The target was a magnesium transporter from Methylophaga.

Target sequence: MIFLIFTEEGLLEAAEEIEQHQASVWINPTLENNTVIENLSKAGCAISVLLDEIDANNEKAVMQALTHVESQTTDTEIYVELS

Starting antibody Fv, numbered sequentially along each chain: VH: EVQLVQSGAEVKKPGESLKISCKGSGYDFTKYIIGWVRQMPGKGLEWMGIILPAYGFTRYSPSFQGQVTISADKSITTAYLQWSSLKASDTAMYYCARVPYLLDDYSMHWGQGTLVTVSS VL: DIVMTQTPLSSPVTLGQPASISCRSSQSLDDNPDQSSLYWLQQRPGQPPRLLIYEASNRYSGVPDRFSGSGAGTDFTLKISRVEAEDVGVYYCMQSLFWPRTFGGGTKVEIK

In silico complex, binder last:
């Protein structure tokens, strides 16, 4: 299972589920040093950082990020943060 | 040839459930967004929400969040729009539309529409 | 939500004369690098919408060259150089840069 997360609020809302699934997480660069991410990494979740900052309200950018994540995995379950 | 074929017109009473369908053919169903658009009688167009069938990723316009459910079945290349309890104000024409989410593809295809009439 | 304001609401035109439809967005629709996420749709009476113009100025396949789109930022225009009987209908601008996607209120083109 993969989580695509853009905001700190979205990260906080999903954190428990991410850890329970031992999921891979793709995050915006500004979240890289967030303490929740540190905790998830310590708990064994894989962390990947997007190349560019994605505005969750920019539909084109969100869809492009999803396409990129899709190209990097064979996993068929991808959760995308809604904003 | 890309086609979106919607289910037939519906006449319903308030409080009833309804699920209408949009079957896509002639393309890779997993490579495009399907959106649902409402047109109330004599009114303009409004996006209700979208689905990317590959992952079941859905987004709803705020005024439709919690009011409808959008889903898809990849095995039969069909998207759905669903109400648990219809209201008279749900009387409208409902279109499905296929839109691209990849760069350099600007195509857009529309279903023929499904008229839903909700009256006592 | 991005508000799309169309003017006029109704455009009665004499057959063979030009029509011009304006669309203004509440935020810039400029898309990097030099594209605008602005679309023009036509809805003929009793029919579903169809795409006329994508990315503000590009005619979609099969659209006659009497239709042209222009504009950038927040201000966009659809022009019909010579209105024909088949052009009767309602025209919508639509933005797809920001969620939710939003339409303008529509402009009815009719022959007077």
């Amino acid at each position: 299972m993969i989580f695509l997360i853009f905001t700190e609020e979205g990260l906080l809302e999903a954190a428990e589920e991410i850890e329970q699934h031992q999921a891979s997480v793709w995050i915006n660069p500004t979240l890289e040093n967030n303490t929740v991410i540190e905790n998830l990494s310590k708990a064994g979740c894989a962390i990947s950082v997007l190349l560019d900052e994605i505005d969750a309200n920019n539909e084109k950018a969100v869809m492009q990020a999803l396409t990129h994540v899709e190209s990097q995995t064979t996993d068929t379950e991808i959760y995308v943060e809604l904003s | 040839e890309v086609q979106l074929v919607q289910s037939g017109a519906e006449v319903k009473k308030p409080g009833e459930s309804l699920k209408i369908s949009c079957k896509g053919s002639g393309y890779d169903f997993t490579k495009y967004i399907i959106g649902w658009v409402r047109q109330m009688p004599g009114k303009g167009l409004e996006w209700m929400g979208i689905i990317l069938p590959a992952y079941g990723f859905t987004r709803y316009s705020p005024s439709f969040q919690g009011q409808v459910t959008i889903s898809a079945d990849k095995s039969i290349t069909t998207a759905y729009l669903q109400w648990s309890s219809l209201k008279a104000s749900d009387t409208a024409m409902y279109y499905c539309a296929r839109v691209p989410y990849l760069l350099d593809d600007y195509s857009m295809h529309w279903g023929q529409g499904t008229l839903v009439t909700v009256s006592s | 939500d991005i508000v799309m304001t169309q003017t006029p609401l109704s455009s009665p035109v004499t057959l063979g004369q030009p029509a011009s439809i304006s669309c203004r967005s509440s935020q810039s629709l400029d898309d990097n690098p030099d594209q605008s996420s602005l679309y023009w749709l036509q809805q003929r009476p009793g029919q579903p919408p169809r795409l006329l113009i994508y990315e503000a100025s590009n005619r979609y396949s099969g659209v006659p060259d009497r239709f042209s789109g222009s504009g950038a930022g927040t201000d966009f225009t659809l022009k019909i150089s010579r209105v024909e009987a088949e052009d009767v209908g309602v025209y919508y601008c639509m933005q797809s840069l920001f969620w939710p996607r939003t339409f303008g209120g529509g402009t009815k083109v009719e022959i007077k």

All structures and binding effects were predicted from computer models of the complex, and none was measured.

## Trial 1: Three large side chains

Heavy-chain Phe57Val with light-chain Trp99Leu/Arg101Pro seemed, in the model, to bind less strongly than the starting Fv, which remained the working design. Phe57 had rested against target Met63, Val80 and Leu82. Trp99 and Arg101 had both touched target Glu59, the arginine through a salt bridge. The variant could not be placed reliably, leaving its contacts unknown, but the lost charge pair was one plausible cause.

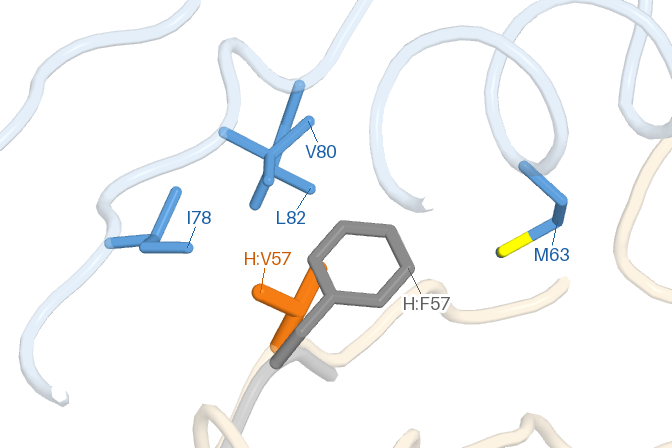
Heavy-chain Phe57Val is overlaid on the earlier pose near target Met63, Val80 and Leu82, with the old side chain gray, the new orange and the target blue. The close-ups each come from a single predicted structure, whose polar contacts are dashed; some don't hold up in repeat predictions, and the text doesn't count them.

## Trial 2: Shifting light-chain charge

Incorporating heavy-chain Thr58Val and light-chain Glu55Trp/Leu97Arg was predicted to reduce affinity. Glu55 had formed a salt bridge with target Lys60, Leu97 had shared a backbone hydrogen bond with target Glu59, and Thr58 had only grazed target Leu82. No dependable complex emerged, perhaps because removing an acid and adding a base made the site less hospitable to the lysine.

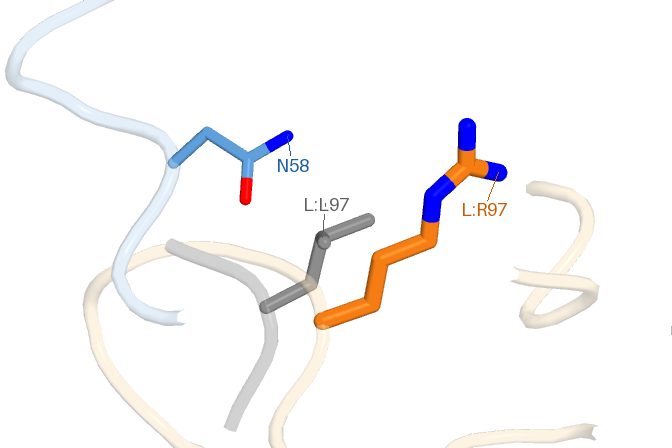
Light-chain Leu97Arg is shown beside target Asn58.

## Trial 3: Ring to amide

With light-chain Phe98Gln, the binder's affinity was expected to fall. Phe98 had merely brushed target Asn57, Asn58 and Glu59, yet the variant's binding geometry was uncertain. Such faint contacts explained little, although the ring may have helped shape its loop.

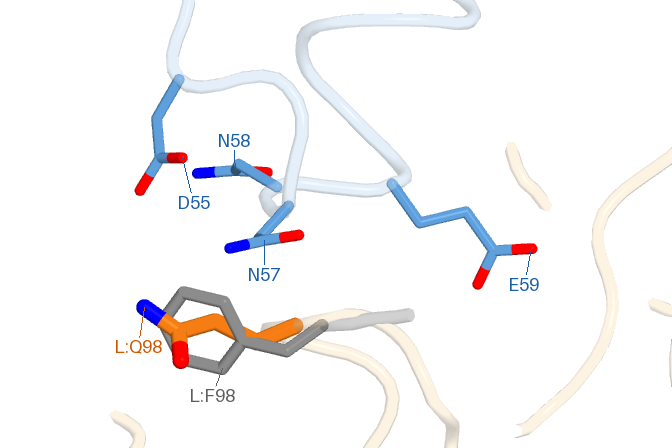
Light-chain Phe98Gln appears with target Asp55, Asn57, Asn58 and Glu59.

## Trial 4: Two light-chain loops

The light-chain Asp31Lys/Leu97Ala/Trp99Tyr variant appeared in the prediction to bind less strongly than the working design. Asp31 had paired with target Lys60, which a lysine would probably repel. Leu97 and Trp99 had made backbone hydrogen bonds to target Glu59 and Asn57, respectively. Such bonds can survive a swap, but the new structure was too uncertain to tell.

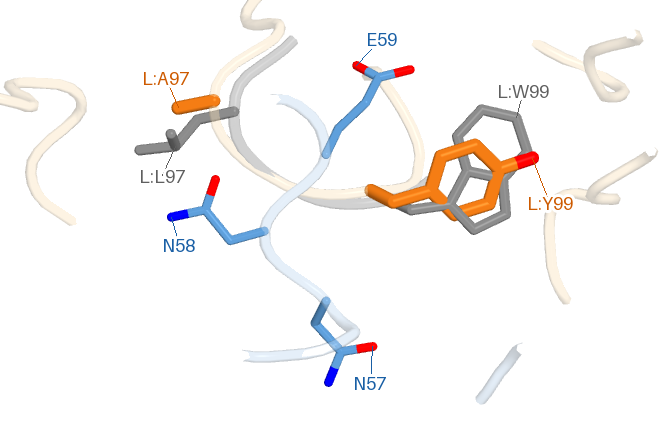
Light-chain Leu97Ala/Trp99Tyr is drawn with target Asn57, Asn58 and Glu59.

## Trial 5: A heavy-chain proline

Introducing heavy-chain Thr58Pro and light-chain Leu97Ala/Trp99Tyr lowered computed affinity. Every charge was preserved, yet no clear binding mode resulted. Proline may have strained the backbone near target Leu82, or the smaller light-chain residues may have loosened the loop facing target Asn57 and Glu59.

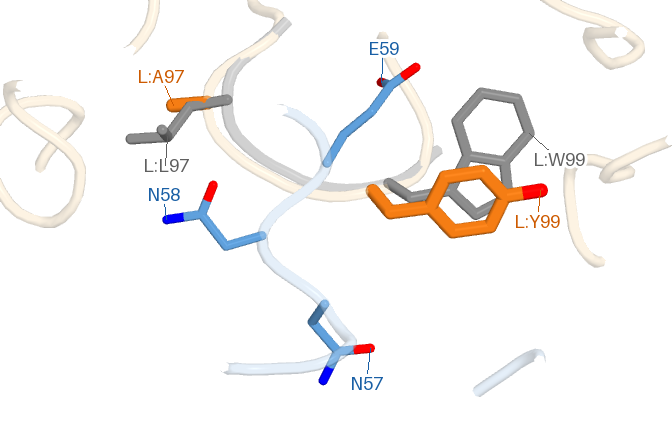
Light-chain Leu97Ala/Trp99Tyr is superimposed on the earlier pose beside target Asn57, Asn58 and Glu59.

## Trial 6: Two heavy-chain loops

When the binder carried heavy-chain Arg59Tyr/Tyr101Thr/Leu102Lys, its predicted affinity fell. Arg59 had hydrogen-bonded to the backbone of target Ala56 and leaned on target Leu82, while Tyr101 and Leu102 had met the target helix at Met63 and Thr67. The variant had no trustworthy placement, and no single swap could be blamed.

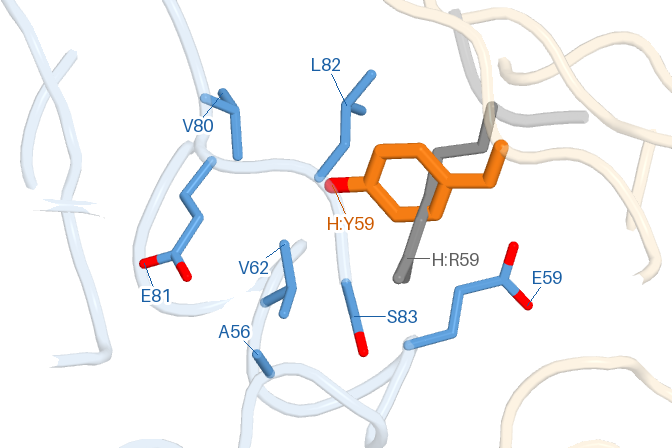
Heavy-chain Arg59Tyr is shown among target residues including Ala56, Glu59 and Leu82.

## Trial 7: Aspartate to threonine

The heavy-chain Asp28Thr variant seemed, as modelled, to bind about as strongly as the working design. Neither residue kept contact with the target, which probably explained why the charge mattered little. The swap was not kept.

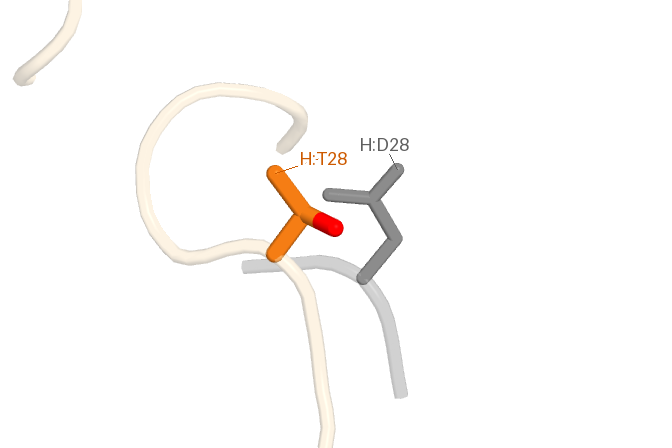
Heavy-chain Asp28Thr appears with no target residue near enough to draw.

## Trial 8: A charge reversal

Incorporating light-chain Glu55Lys was expected to weaken binding. It replaced a salt-bridge partner of target Lys60 with a like charge, and the model found no convincing arrangement. As a lone swap, it suggested more directly than trial 2 that this position favored an acid.

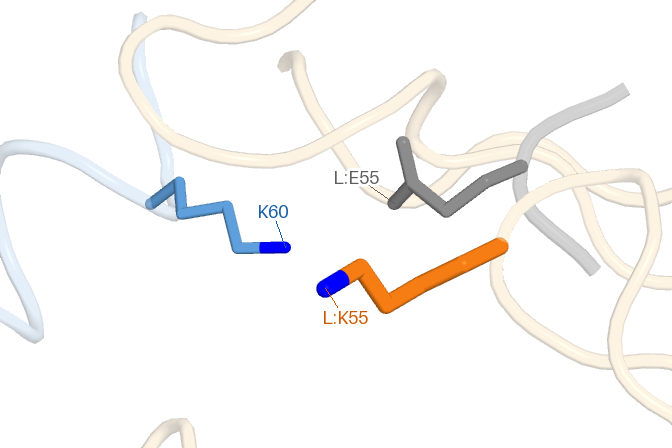
Light-chain Glu55Lys is shown with target Lys60.

## Trial 9: Three swaps in one loop

With light-chain Leu97Ala/Trp99Tyr/Arg101Leu, computed affinity declined. All three original residues had engaged target Glu59, and leucine could not reproduce the arginine's salt bridge. The new contacts were unresolved, however, and Leu97Ala/Trp99Tyr had accompanied earlier declines, so charge was not necessarily the whole explanation.

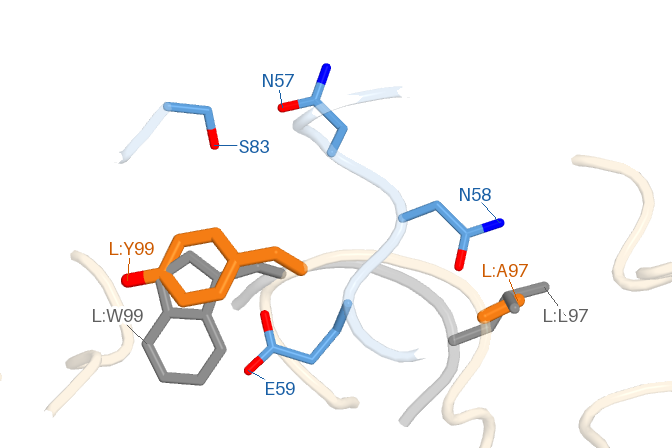
Light-chain Leu97Ala/Trp99Tyr appears with target Asn57, Asn58, Glu59 and Ser83.

## Trial 10: Three aromatic positions

Heavy-chain Tyr55Lys/Phe57Ile with light-chain Phe98Thr was predicted to bind less strongly than the working design. Tyr55 had lain against target Leu66, Glu70, Thr76 and Ile78, hydrogen-bonding to the glutamate. Lysine could in principle pair with that acid but would hardly replace the ring's broad surface. The variant gave no reliable structure, and losing either phenylalanine may also have mattered.

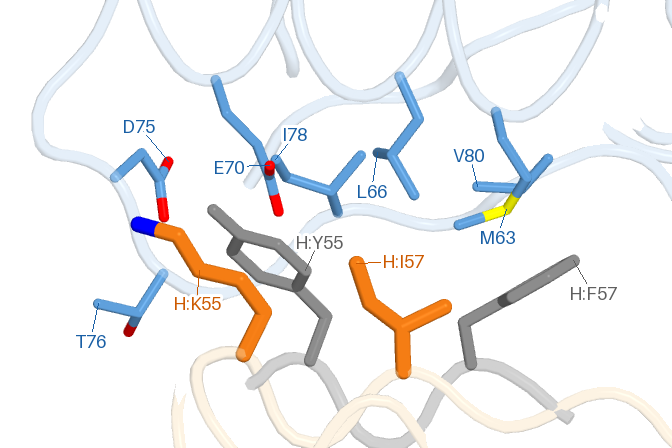
Heavy-chain Tyr55Lys/Phe57Ile is drawn with target residues including Met63, Leu66, Glu70 and Ile78.

## Trial 11: Moving an acid

Introducing light-chain Asp31Gln/Gln35Asp/Arg101Tyr reduced modelled affinity. It removed the salt bridges from Asp31 to target Lys60 and from Arg101 to target Glu59. An acid at light-chain position 35, which had only skimmed target Lys60, apparently did not compensate, and the binder's orientation was left uncertain.

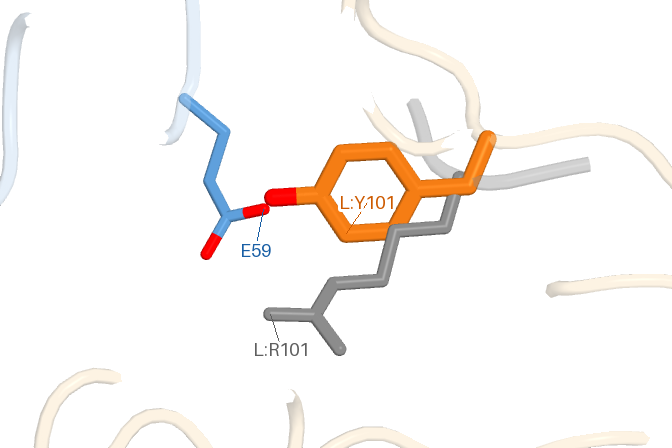
Light-chain Arg101Tyr is shown beside target Glu59.

## Trial 12: Valine, glycine and tyrosine

When the binder carried heavy-chain Phe57Val/Asp104Gly and light-chain Phe98Tyr, its predicted affinity rose greatly, and this variant replaced the starting Fv as the working design. Tyr98 settled against target Asn58, which phenylalanine had scarcely reached. Val57 retained target Leu82 but gave up target Met63 and Val80, while heavy-chain Leu52 gained contact with the methionine. Packing against target Glu70 passed from heavy-chain Tyr55 to heavy-chain Tyr101.

Neither Asp104 nor Gly104 steadily touched the target, though glycine may have relaxed the loop or helped by removing negative charge from a binder facing an acidic protein. No swap could take sole credit, and Phe57Val had also been part of the decline in trial 1.

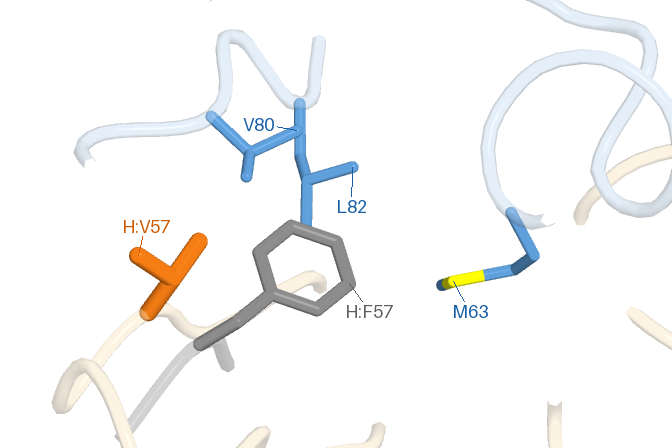
Heavy-chain Phe57Val appears with target Met63, Val80 and Leu82.

## Trial 13: Revisiting two positions

Heavy-chain Val57Tyr with light-chain Ser96Lys/Tyr98Gln seemed, in the model, to bind far less strongly than the new working design. The swaps added bulk beside target Leu82, put a positive charge near target Glu59 and Lys60, and removed the ring lying against target Asn58. Without a dependable structure any could have contributed, though the glutamine echoed trial 3.

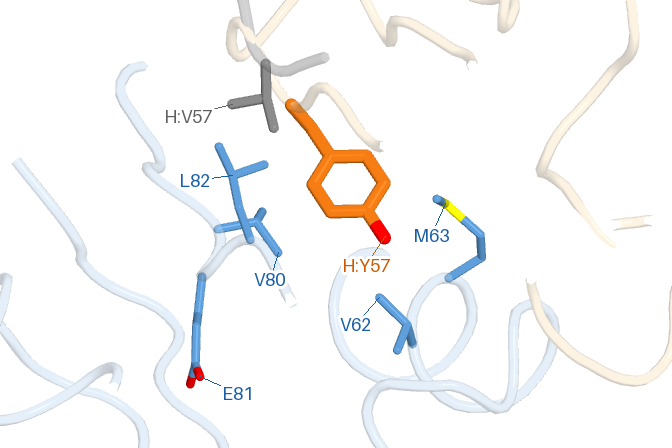
Heavy-chain Val57Tyr is shown among target residues including Met63, Val80 and Leu82.

## Trial 14: Two leucines and a tyrosine

Incorporating heavy-chain Leu103Arg and light-chain Leu97Ala/Tyr98Gln was predicted to reduce affinity sharply. Leu103 had rested on target Gln64, while Leu97 and Tyr98 had met target Glu59 and Asn58. The new interface could not be defined. Glutamine at light-chain position 98 again accompanied a decline, consistent with a preference for an aromatic residue.

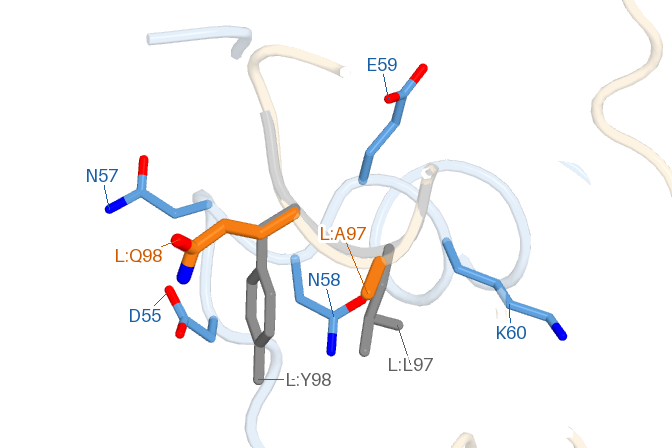
Light-chain Leu97Ala/Tyr98Gln is overlaid on the earlier pose near target Asn57, Asn58, Glu59 and Lys60.

## Trial 15: A lysine and two smaller residues

With heavy-chain Leu102Lys and light-chain Leu29Val/Asn32Ser, expected affinity rose, and all three swaps entered the working design. The contacts did not explain the gain. Lys102 lost the leucine's contact with target Thr67, heavy-chain Tyr101 no longer lay against target Glu70, and neither light-chain position steadily touched the target before or after.

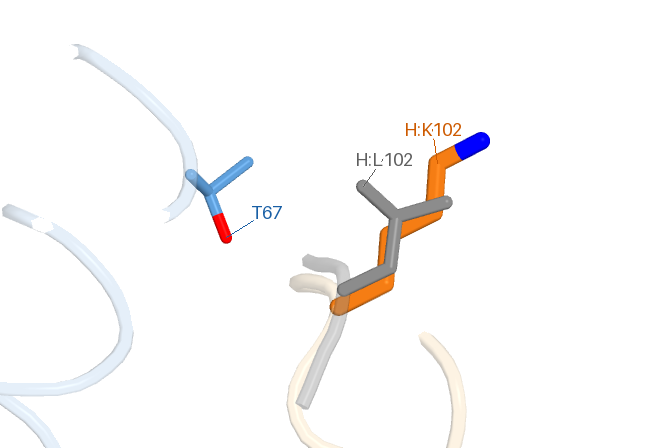
Heavy-chain Leu102Lys is drawn with target Thr67.

## Trial 16: Methyl to hydroxyl

The heavy-chain Val99Thr variant appeared in the prediction to bind more strongly than the working design, and it was carried forward. Neither residue made a lasting target contact. Threonine resembles valine in shape but can hydrogen-bond through its side chain, so it may have acted indirectly by supporting the loop.

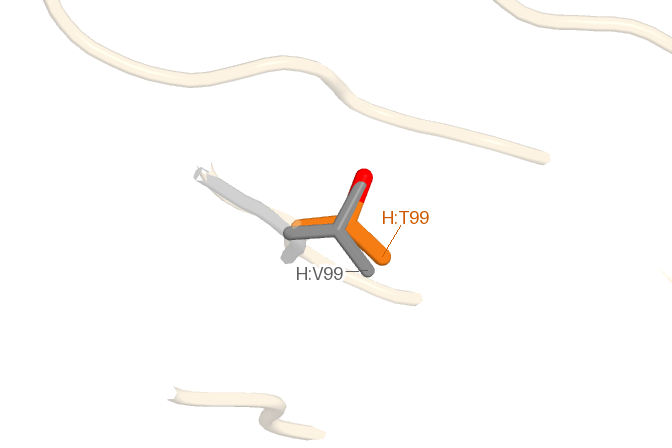
Heavy-chain Val99Thr is shown with no target residue close enough to include.

## Trial 17: Isoleucine to glutamate

Introducing heavy-chain Ile33Glu greatly reduced computed affinity. Ile33 had made a nonpolar contact with target Met63, whereas the glutamate sat close to target Glu59, probably exchanging favorable packing for repulsion. Heavy-chain Arg59 also lost a hydrogen bond to the backbone of target Leu82. A new contact between light-chain Tyr98 and target Asn57 evidently did not make up the difference.

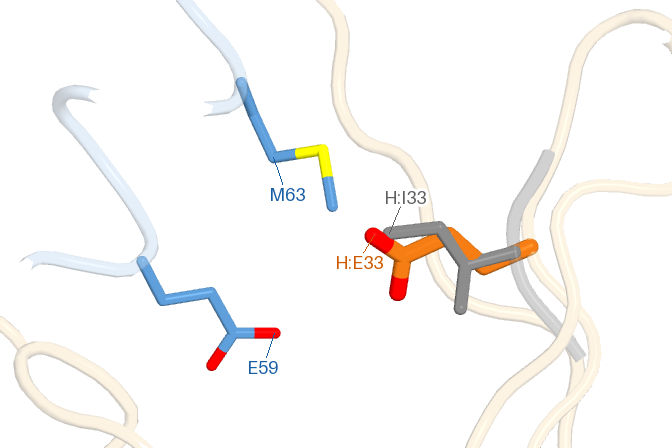
Heavy-chain Ile33Glu appears with target Glu59 and Met63.

## Trial 18: Arginine to tyrosine

When the binder carried light-chain Arg101Tyr, its predicted affinity fell steeply. Arg101 had pressed against target Glu59 and balanced its charge, which neutral tyrosine could not do, and no credible complex was obtained. This lone swap supported the inference that losing the arginine had contributed in trials 1, 9 and 11.

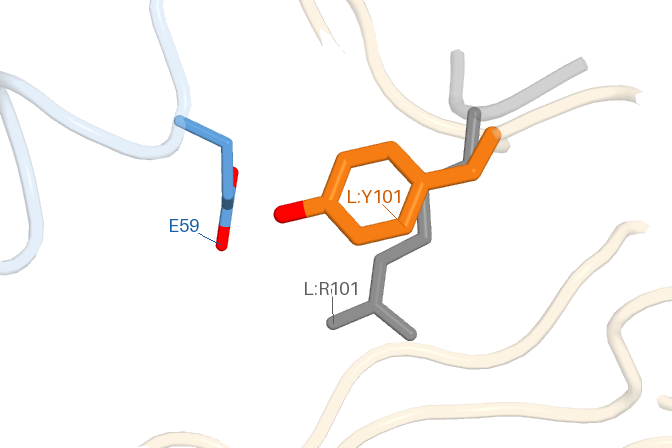
Light-chain Arg101Tyr is drawn with target Glu59.

## What the predictions favored

The best design came from trial 16 and was predicted to bind far more strongly than the starting Fv, with a confidently modelled interface. It carried heavy-chain Phe57Val/Val99Thr/Leu102Lys/Asp104Gly and light-chain Leu29Val/Asn32Ser/Phe98Tyr.

Final sequence: VH: EVQLVQSGAEVKKPGESLKISCKGSGYDFTKYIIGWVRQMPGKGLEWMGIILPAYGVTRYSPSFQGQVTISADKSITTAYLQWSSLKASDTAMYYCARTPYKLGDYSMHWGQGTLVTVSS VL: DIVMTQTPLSSPVTLGQPASISCRSSQSVDDSPDQSSLYWLQQRPGQPPRLLIYEASNRYSGVPDRFSGSGAGTDFTLKISRVEAEDVGVYYCMQSLYWPRTFGGGTKVEIK

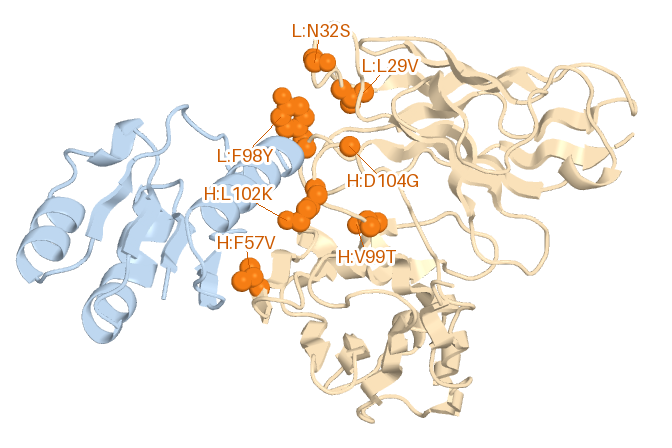
The whole final complex shows the target in pale blue and the binder in pale orange, with side chains changed from the start as orange spheres.

The predictions favored complementary charges in the light chain: Arg101 facing target Glu59, and Asp31 and Glu55 facing target Lys60. Nearby, light-chain Leu97 and Trp99 supplied backbone hydrogen bonds to target Glu59 and Asn57, and an aromatic residue at light-chain position 98 suited target Asn58.

In the heavy chain, the favored surface was largely nonpolar or aromatic. Ile33 and Leu52 covered target Met63, and Val57 met target Tyr79 and Leu82. Tyr55 and Tyr101 lay against target Leu66 and hydrogen-bonded to target Glu70, while Arg59 added hydrogen bonds to target Asn57 and the target backbone at Ala56 and Leu82. Outside the direct contacts, heavy-chain Val99Thr was the only swap isolated as a gain.

The predictions argued most clearly against an acid at heavy-chain position 33, a lysine at light-chain position 55, a glutamine at light-chain position 98, and giving up light-chain Arg101.